Engineer: The target is a DUF1918 domain-containing protein from Actinomycetes.

Target sequence: MNAHRGDEILLQPPGAGHPVRDGEVIGVDDPDGFPPYLVRWSDGRTTLLYPGPDAQVKHLHGCGSPPDPTQD

Starting antibody Fv, with heavy (HC) and light (LC) chains each numbered sequentially: VH: QVQLQQPGAELVKPGASVKMSCKASGYTVTDHALTWVKQRPGQGLEWIGDIVTVDGITNYNEKFKSKATLTVDTSSSTAYMQLRSLTSEDSAVYYCAREGPSYGGESVGLDYWGQGTSVTVSS VL: DIVLTQSPVSLAVSLGQRATISCRASESADKYGYDTMYWYQQKPGQAPKLLIYRASNLASGIPARFSGSGSRTDFTLTIHPVEADDVATYYCQQYYEIPITFGGGTKLEIK

Predicted starting complex, target first:
Amino acid sequence: MNAHRGDEILLQPPGAGHPVRDGEVIGVDDPDGFPPYLVRWSDGRTTLLYPGPDAQVKHLHGCGSPPDPTQD
Amino acid sequence: QVQLQQPGAELVKPGASVKMSCKASGYTVTDHALTWVKQRPGQGLEWIGDIVTVDGITNYNEKFKSKATLTVDTSSSTAYMQLRSLTSEDSAVYYCAREGPSYGGESVGLDYWGQGTSVTVSS
Amino acid sequence: DIVLTQSPVSLAVSLGQRATISCRASESADKYGYDTMYWYQQKPGQAPKLLIYRASNLASGIPARFSGSGSRTDFTLTIHPVEADDVATYYCQQYYEIPITFGGGTKLEIK
């Protein structure tokens, strides 16, 4: 998984009825975008994320751009 | 080997400010947020807030937003909490604790704690 | 704010027996499908120590006689068999939303 500052992280746990957790990557130490990622979540928390199989990255078209419609 | 070193005690006067340190060692300090917790004598635990060490971004408990300021100096691996306008209600033990990593969803919690700084506010 | 209510406030348990400590949250603690309940042990004069994360997972170095269970609003810490080293106060903690809150604590004594 590769992500850079400004990308969106989505966590979709297995199981019906759970909301998707979404956040913005605000820090990545690795220049090639390898984990972990510092993520600011929409609920106001900021965590250092080692992404698991429930994680997806949406790469934005430049900073603050909407997600790529062909991916979702 | 992960350690969070805090000074043991601070004696301060009402109305003054105190700034206490939390020196991290044994891990990469910019990989983890640091949390501050208050415990008054004979009382439970109260979350003050946390600081993301790589960029200094903070989350505060609203109750403490006018009382506490969290900062970090990454070059010395040291976080700080300043308490202002001290009253007897601020006499407590103050802990710093490391937020463990998040794997696949949520954090493993506060996995390492300092031994606490006892603040006594007296005239 | 999510209020965590622990019961009992204190208990005395014979060595080798089972101790059961309850934590009830005022709101469900499972947003995004993850339980965000944590348990800490605090011995007199010491910092808290993490025992259980995400309701039921043992923290590193914690003996298997500690276990956590429950979901949503009702969570339980179980110690079996109780040993003398377990004399402490136990706190639950939610990490579901800011402000992060702790339960009021449960003191365990040996009778």

Analyst: All structures and binding changes here are computed predictions, not laboratory measurements.

Engineer: What happens with HC Y103R and LC G33K/Y95I/Y96F?

Analyst: The variant is predicted to bind more weakly than the start, our reference. It has no reliable pose, so only the old contacts offer clues: HC Y103 rests on target Y50, LC G33 hydrogen-bonds through its backbone to target H18, and LC Y95 lies against target R45. LC Y96 has no steady partner.

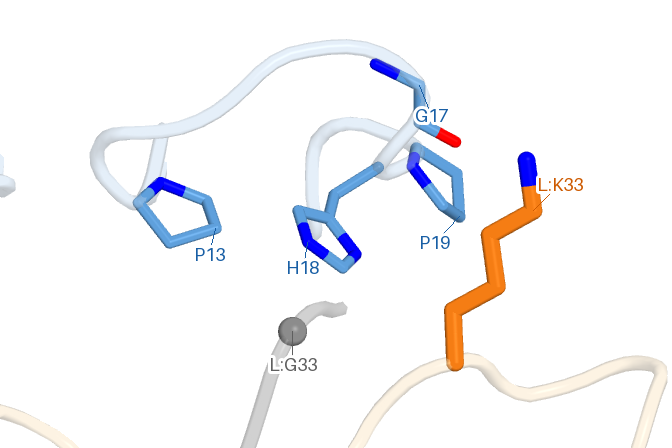
LC G33K, overlaid on the earlier pose near target H18 and P19, with the old side chain gray, the new one orange and target residues blue. These views use one predicted model apiece and draw its polar contacts as dashes; the text goes by what most predictions agree on, which may be fewer bonds.

Engineer: And HC S102R with LC Y32W?

Analyst: Predicted binding is weaker, again with an uncertain pose. In the reference, HC S102 in CDR-H3 pairs backbone to backbone with target L48 and Y50, while LC Y32 covers target P19, V20 and R21. Larger side chains may crowd either site.

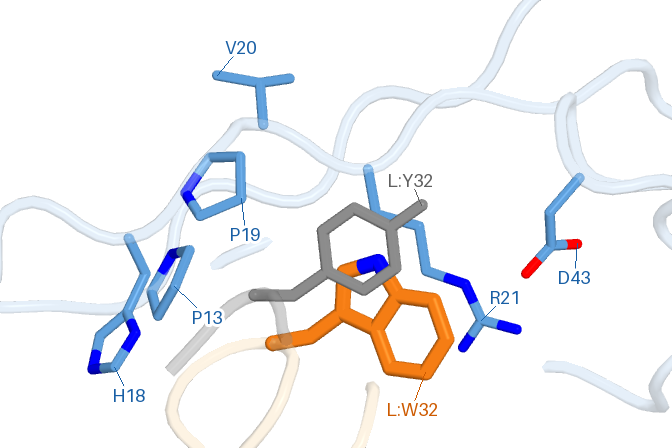
LC Y32W near target P19, V20 and R21.

Engineer: What about HC Y103R/G104R?

Analyst: It scores below the reference and finds no dependable pose. It gives up the ring against target Y50 and a flexible glycine beside it, and two adjacent positive charges may suit that surface poorly.

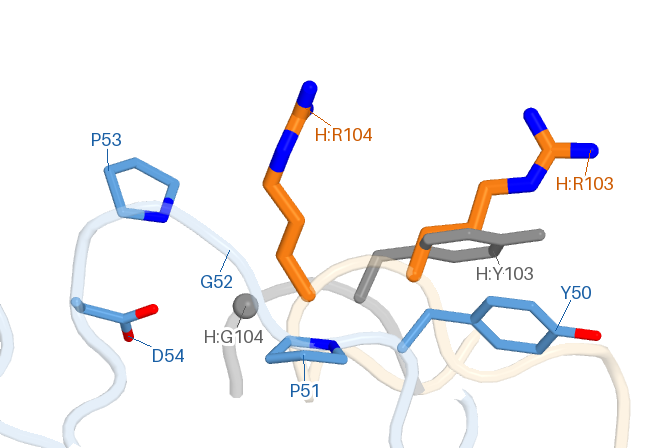
HC Y103R/G104R, overlaid on the earlier pose near target Y50, G52 and D54.

Engineer: How does HC D31L/I57V fare?

Analyst: It is predicted to bind much more tightly and becomes the reference. In CDR-H1, L31 keeps the contact with target L48 and adds D29, and HC H32 now reaches L48 too. Leucine plausibly suits a hydrophobic neighbor and removes a negative charge near D29. In CDR-H2, V57 settles against target R40, which isoleucine only grazed, so either mutation could contribute.

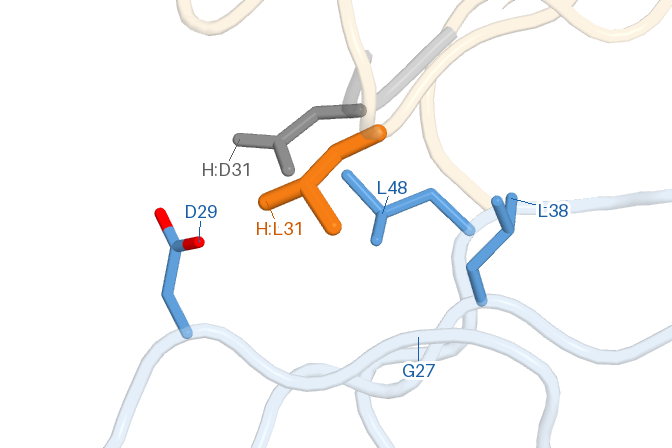
HC D31L near target D29 and L48, with the old binder overlaid on the new pose.

Engineer: Next is HC T30I/P101T/S102T with LC Y34D.

Analyst: Predicted binding is far weaker, and the pose is unreliable. HC P101 and S102 normally sit along target L48 to Y50, where two branched threonines may distort the backbone pairing. LC Y34D replaces a hydrogen-bond partner of target D54 with a like charge. HC T30 only brushed target L38.

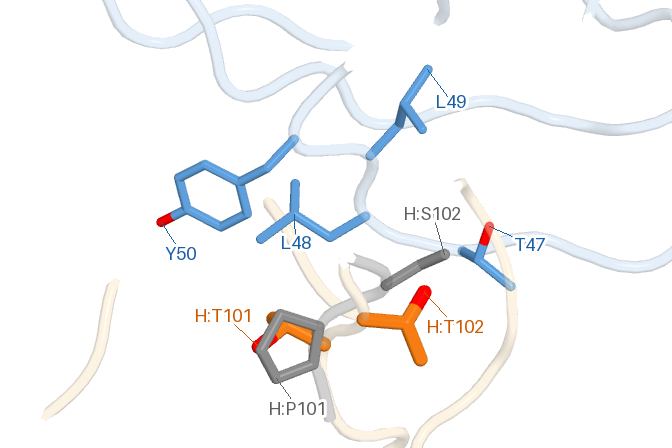
HC P101T/S102T near target L48, L49 and Y50.

Engineer: What does HC V54I with LC D30E do?

Analyst: It scores about level with the reference, which stays. The longer HC I54 fits against target I26 and L38, which valine hardly reached, while LC residue 30 still just skims target H18. LC hydrogen bonds to target H18, D54 and R45 disappear, perhaps offsetting the gain.

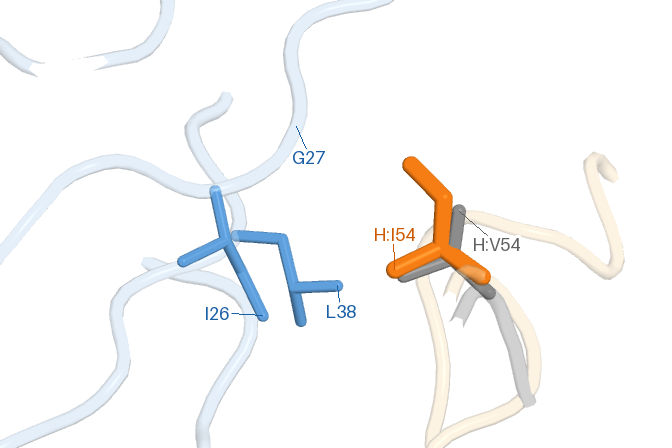
HC V54I near target I26 and L38.

Engineer: And HC A33M/P101S/Y103L with LC Y34N?

Analyst: This is predicted to bind far more weakly. HC M33 gains target T46 and HC L103 keeps Y50, but HC residue 101 shifts from Y50 to L48. LC N34 loses tyrosine's contacts with target P14 and D54, and HC E99 loses its salt bridge to target R45. Removing proline may also loosen CDR-H3.

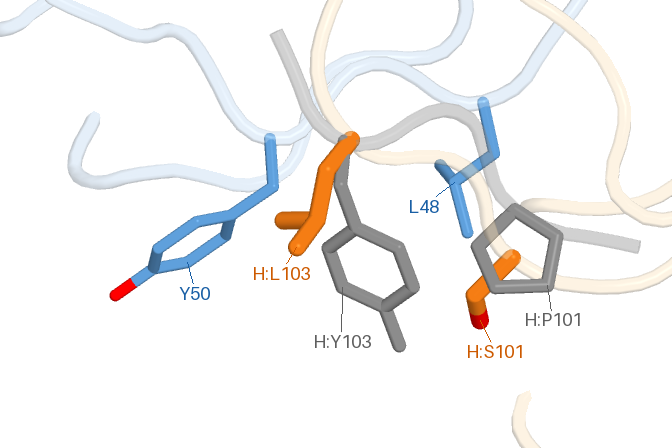
HC P101S/Y103L near target L48 and Y50.

Engineer: What about LC D35L/I98T?

Analyst: It scores below the reference. The smaller LC T98 leaves target G44 and R45, and LC residue 35 has no steady contact either way. HC E106 also loses salt bridges to target R21 and R45, suggesting an indirect cost.

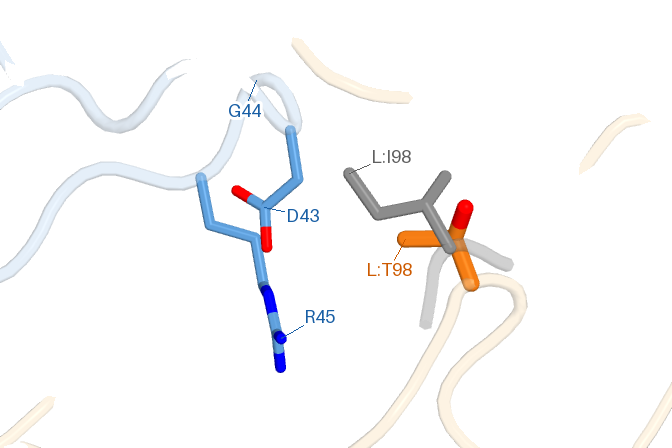
LC I98T near target G44 and R45.

Engineer: Suppose HC V54I is paired with LC I98T.

Analyst: Predicted binding is stronger, and both mutations enter the reference. HC I54 again meets target I26 and L38, a good hydrophobic match, although LC T98 again loses its contacts. HC L31 adds target G27, and LC K31 picks up target H18 and P19. The same three LC hydrogen bonds vanish as with the earlier V54I pair, so the contacts don't fully explain the difference.

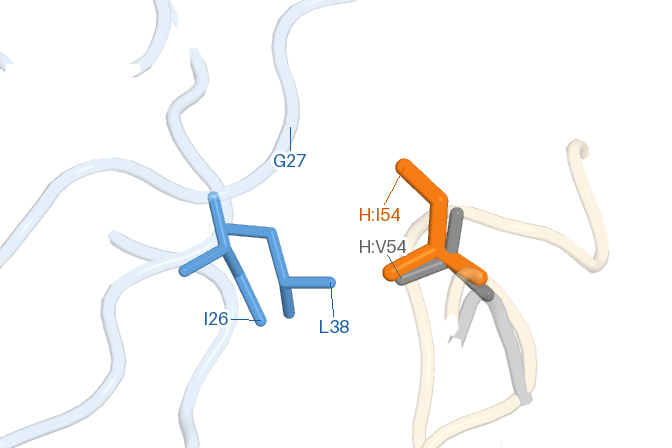
HC V54I near target I26, G27 and L38.

Engineer: How about HC P101Y with LC K31S?

Analyst: That scores far below the reference. HC Y101 touches both target L48 and Y50, but HC G104 loses its backbone bond to Y50, and the short LC S31 lets go of target H18 and P19. Proline may matter for loop shape, although no step changes it alone.

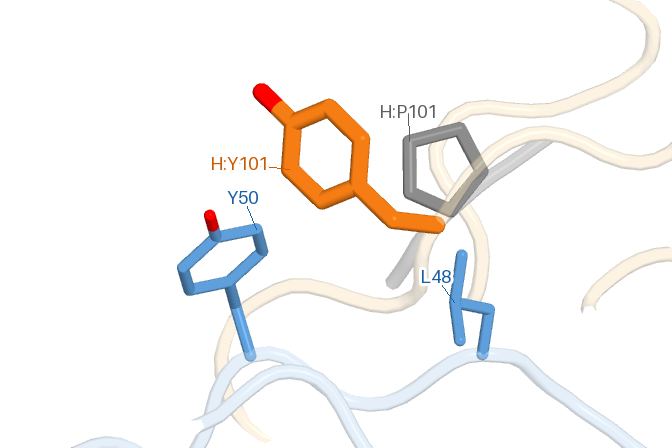
HC P101Y near target L48 and Y50.

Engineer: And HC L31Y/Y103I?

Analyst: The pair is predicted to bind more weakly. HC Y31 hydrogen-bonds to target D29 and keeps L48 but gives up G27, while HC I103 stays on target Y50. HC H32 loses target L48 and HC I54 loses I26, so the larger ring may unsettle its neighbors.

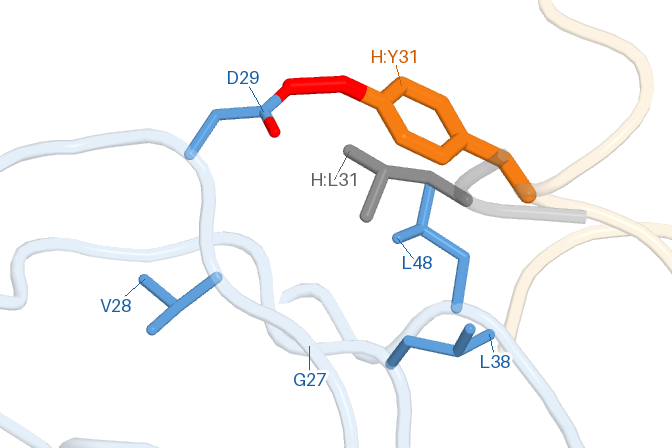
HC L31Y near target G27, D29 and L48.

Engineer: What comes of HC V57P/Y103V/G104V with LC Y34L?

Analyst: Predicted binding is weaker. HC P57 only grazes target R40, HC V103 hardly reaches target Y50, and HC V104 lacks glycine's backbone bond to Y50. LC L34 keeps target P14 but loses P13. With all four sites thinned, no single cause stands out.

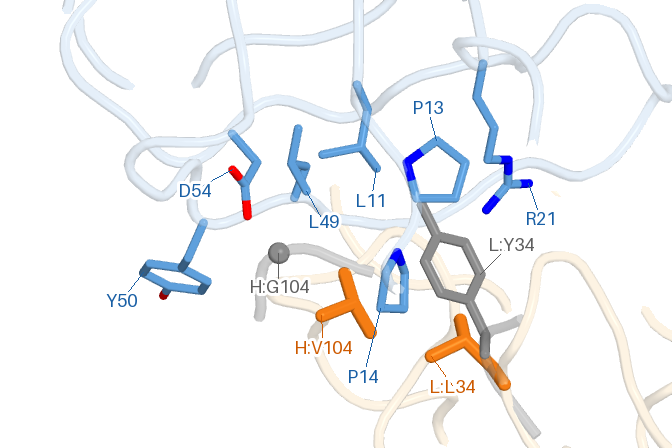
HC G104V and LC Y34L near target P13, P14 and Y50.

Engineer: Now HC A33T with LC D30E/D35L/Y95I?

Analyst: Predicted binding is essentially unchanged, so the reference stays. HC T33 gains target T46, while LC I95 retains little of tyrosine's contact with target R45. These may cancel. LC residues 30 and 35 have no steady contacts before or after.

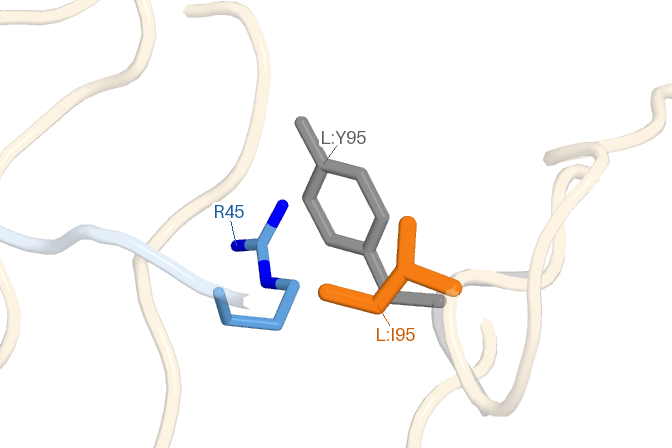
LC Y95I near target R45.

Engineer: What about HC T30L with LC K31Y/D35L/A55G?

Analyst: It is predicted to bind more tightly, and all four carry into the reference. In CDR-L1, Y31 trades lysine's contacts with target H18 and P19 for hydrogen bonds to R21 and D43, and lies against R21 and R45. A neutral ring plausibly suits arginines better than another positive charge. HC residue 30 still just brushes target L38, and LC residues 35 and 55 make no steady contact. That makes K31Y the likeliest contributor, though it isn't isolated.

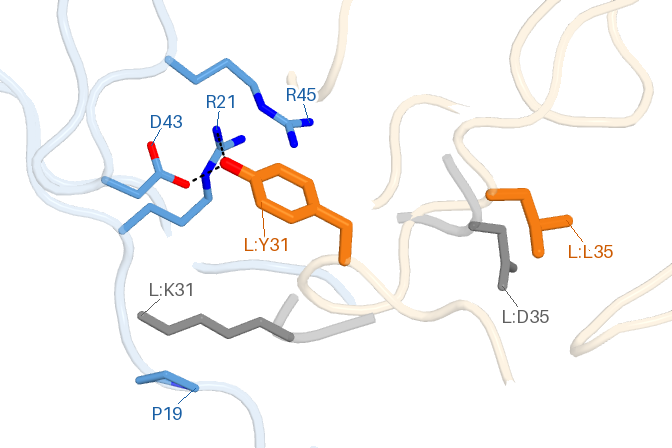
LC K31Y/D35L near target R21, D43 and R45.

Engineer: And HC V57W with LC E97A?

Analyst: It scores below the reference. HC W57 rests on target R40 as valine does, and LC residue 97 remains at the fringe of target R45. HC I54 loses target I26 and LC Y34 loses R21, so the extra bulk may shift the fit.

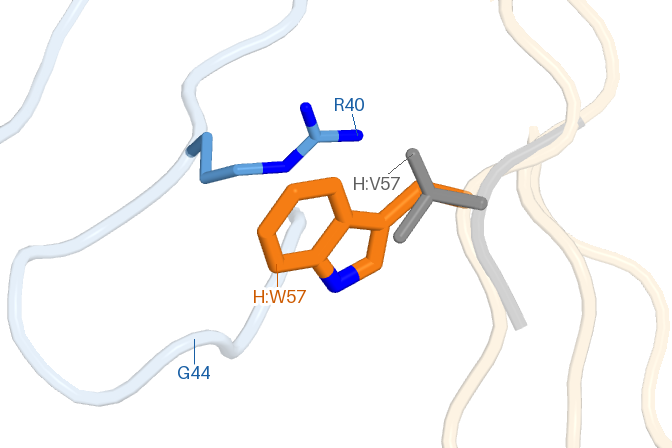
HC V57W near target R40 and G44.

Engineer: How does HC L31K with LC L35N do?

Analyst: Predicted binding is much weaker. HC K31 forms a salt bridge with target D29 and keeps L48, but drops leucine's contacts with G27 and V28. LC residue 35 still has no steady partner. The charge pair apparently cannot make up for lost packing here and nearby, including HC I54 on target I26.

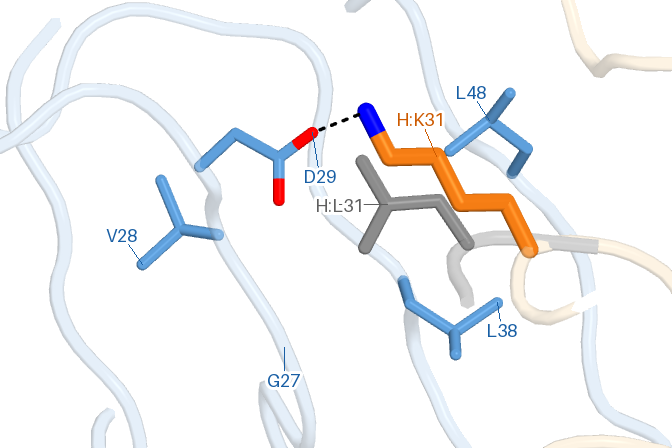
HC L31K near target G27, V28, D29 and L48.

Engineer: What about HC L31I/G104Y?

Analyst: It is predicted to bind far more weakly. HC I31, branched nearer the backbone, keeps only target L48. HC Y104 preserves the backbone bond to target Y50 and adds P51, G52 and P53, but HC E106 loses both salt bridges. Either mutation could be responsible.

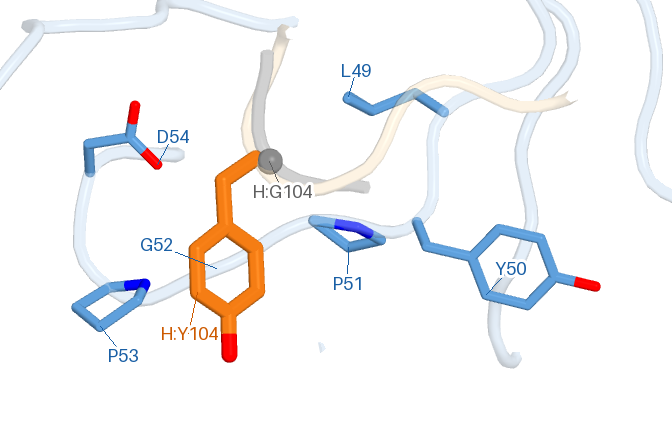
HC G104Y near target Y50, P51, G52 and P53.

Engineer: Which design comes out best overall?

Analyst: The one with HC T30L/D31L/V54I/I57V and LC K31Y/D35L/A55G/I98T. It has a confidently modelled interface and is predicted to bind far more tightly than the start.

Its sequence: VH: QVQLQQPGAELVKPGASVKMSCKASGYTVLLHALTWVKQRPGQGLEWIGDIVTIDGVTNYNEKFKSKATLTVDTSSSTAYMQLRSLTSEDSAVYYCAREGPSYGGESVGLDYWGQGTSVTVSS VL: DIVLTQSPVSLAVSLGQRATISCRASESADYYGYLTMYWYQQKPGQAPKLLIYRGSNLASGIPARFSGSGSRTDFTLTIHPVEADDVATYYCQQYYETPITFGGGTKLEIK

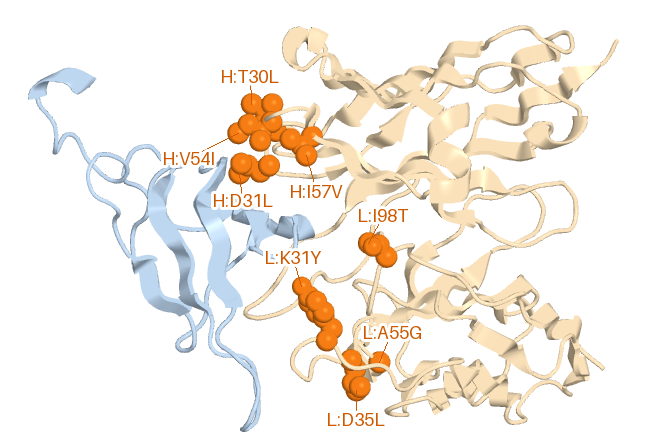
The final complex, with the target pale blue, the binder pale orange and side chains differing from the start as orange spheres.

Engineer: So what does this target want from a binder?

Analyst: The predictions favor a CDR-H3 that pairs its backbone with target L48 and Y50, keeping HC P101, S102, Y103 and G104. Beside it, they favor medium-sized hydrophobic side chains: HC L31 across target G27 to D29 and L48, HC I54 on I26 and L38, and HC V57 against R40. The target's arginines suit acids and tyrosines, with HC D55 at R40, HC E106 bridging R21 and R45, and LC Y31 and Y95 at R45. LC Y32 and Y34 cover R21 and the target's proline-rich loop.

Since mutations always come in groups, the cautions are inferences. The predictions argue against altering HC 101 to 104, replacing HC L31 even for a new polar bond, enlarging HC V57 to tryptophan, or removing the ring at LC Y34.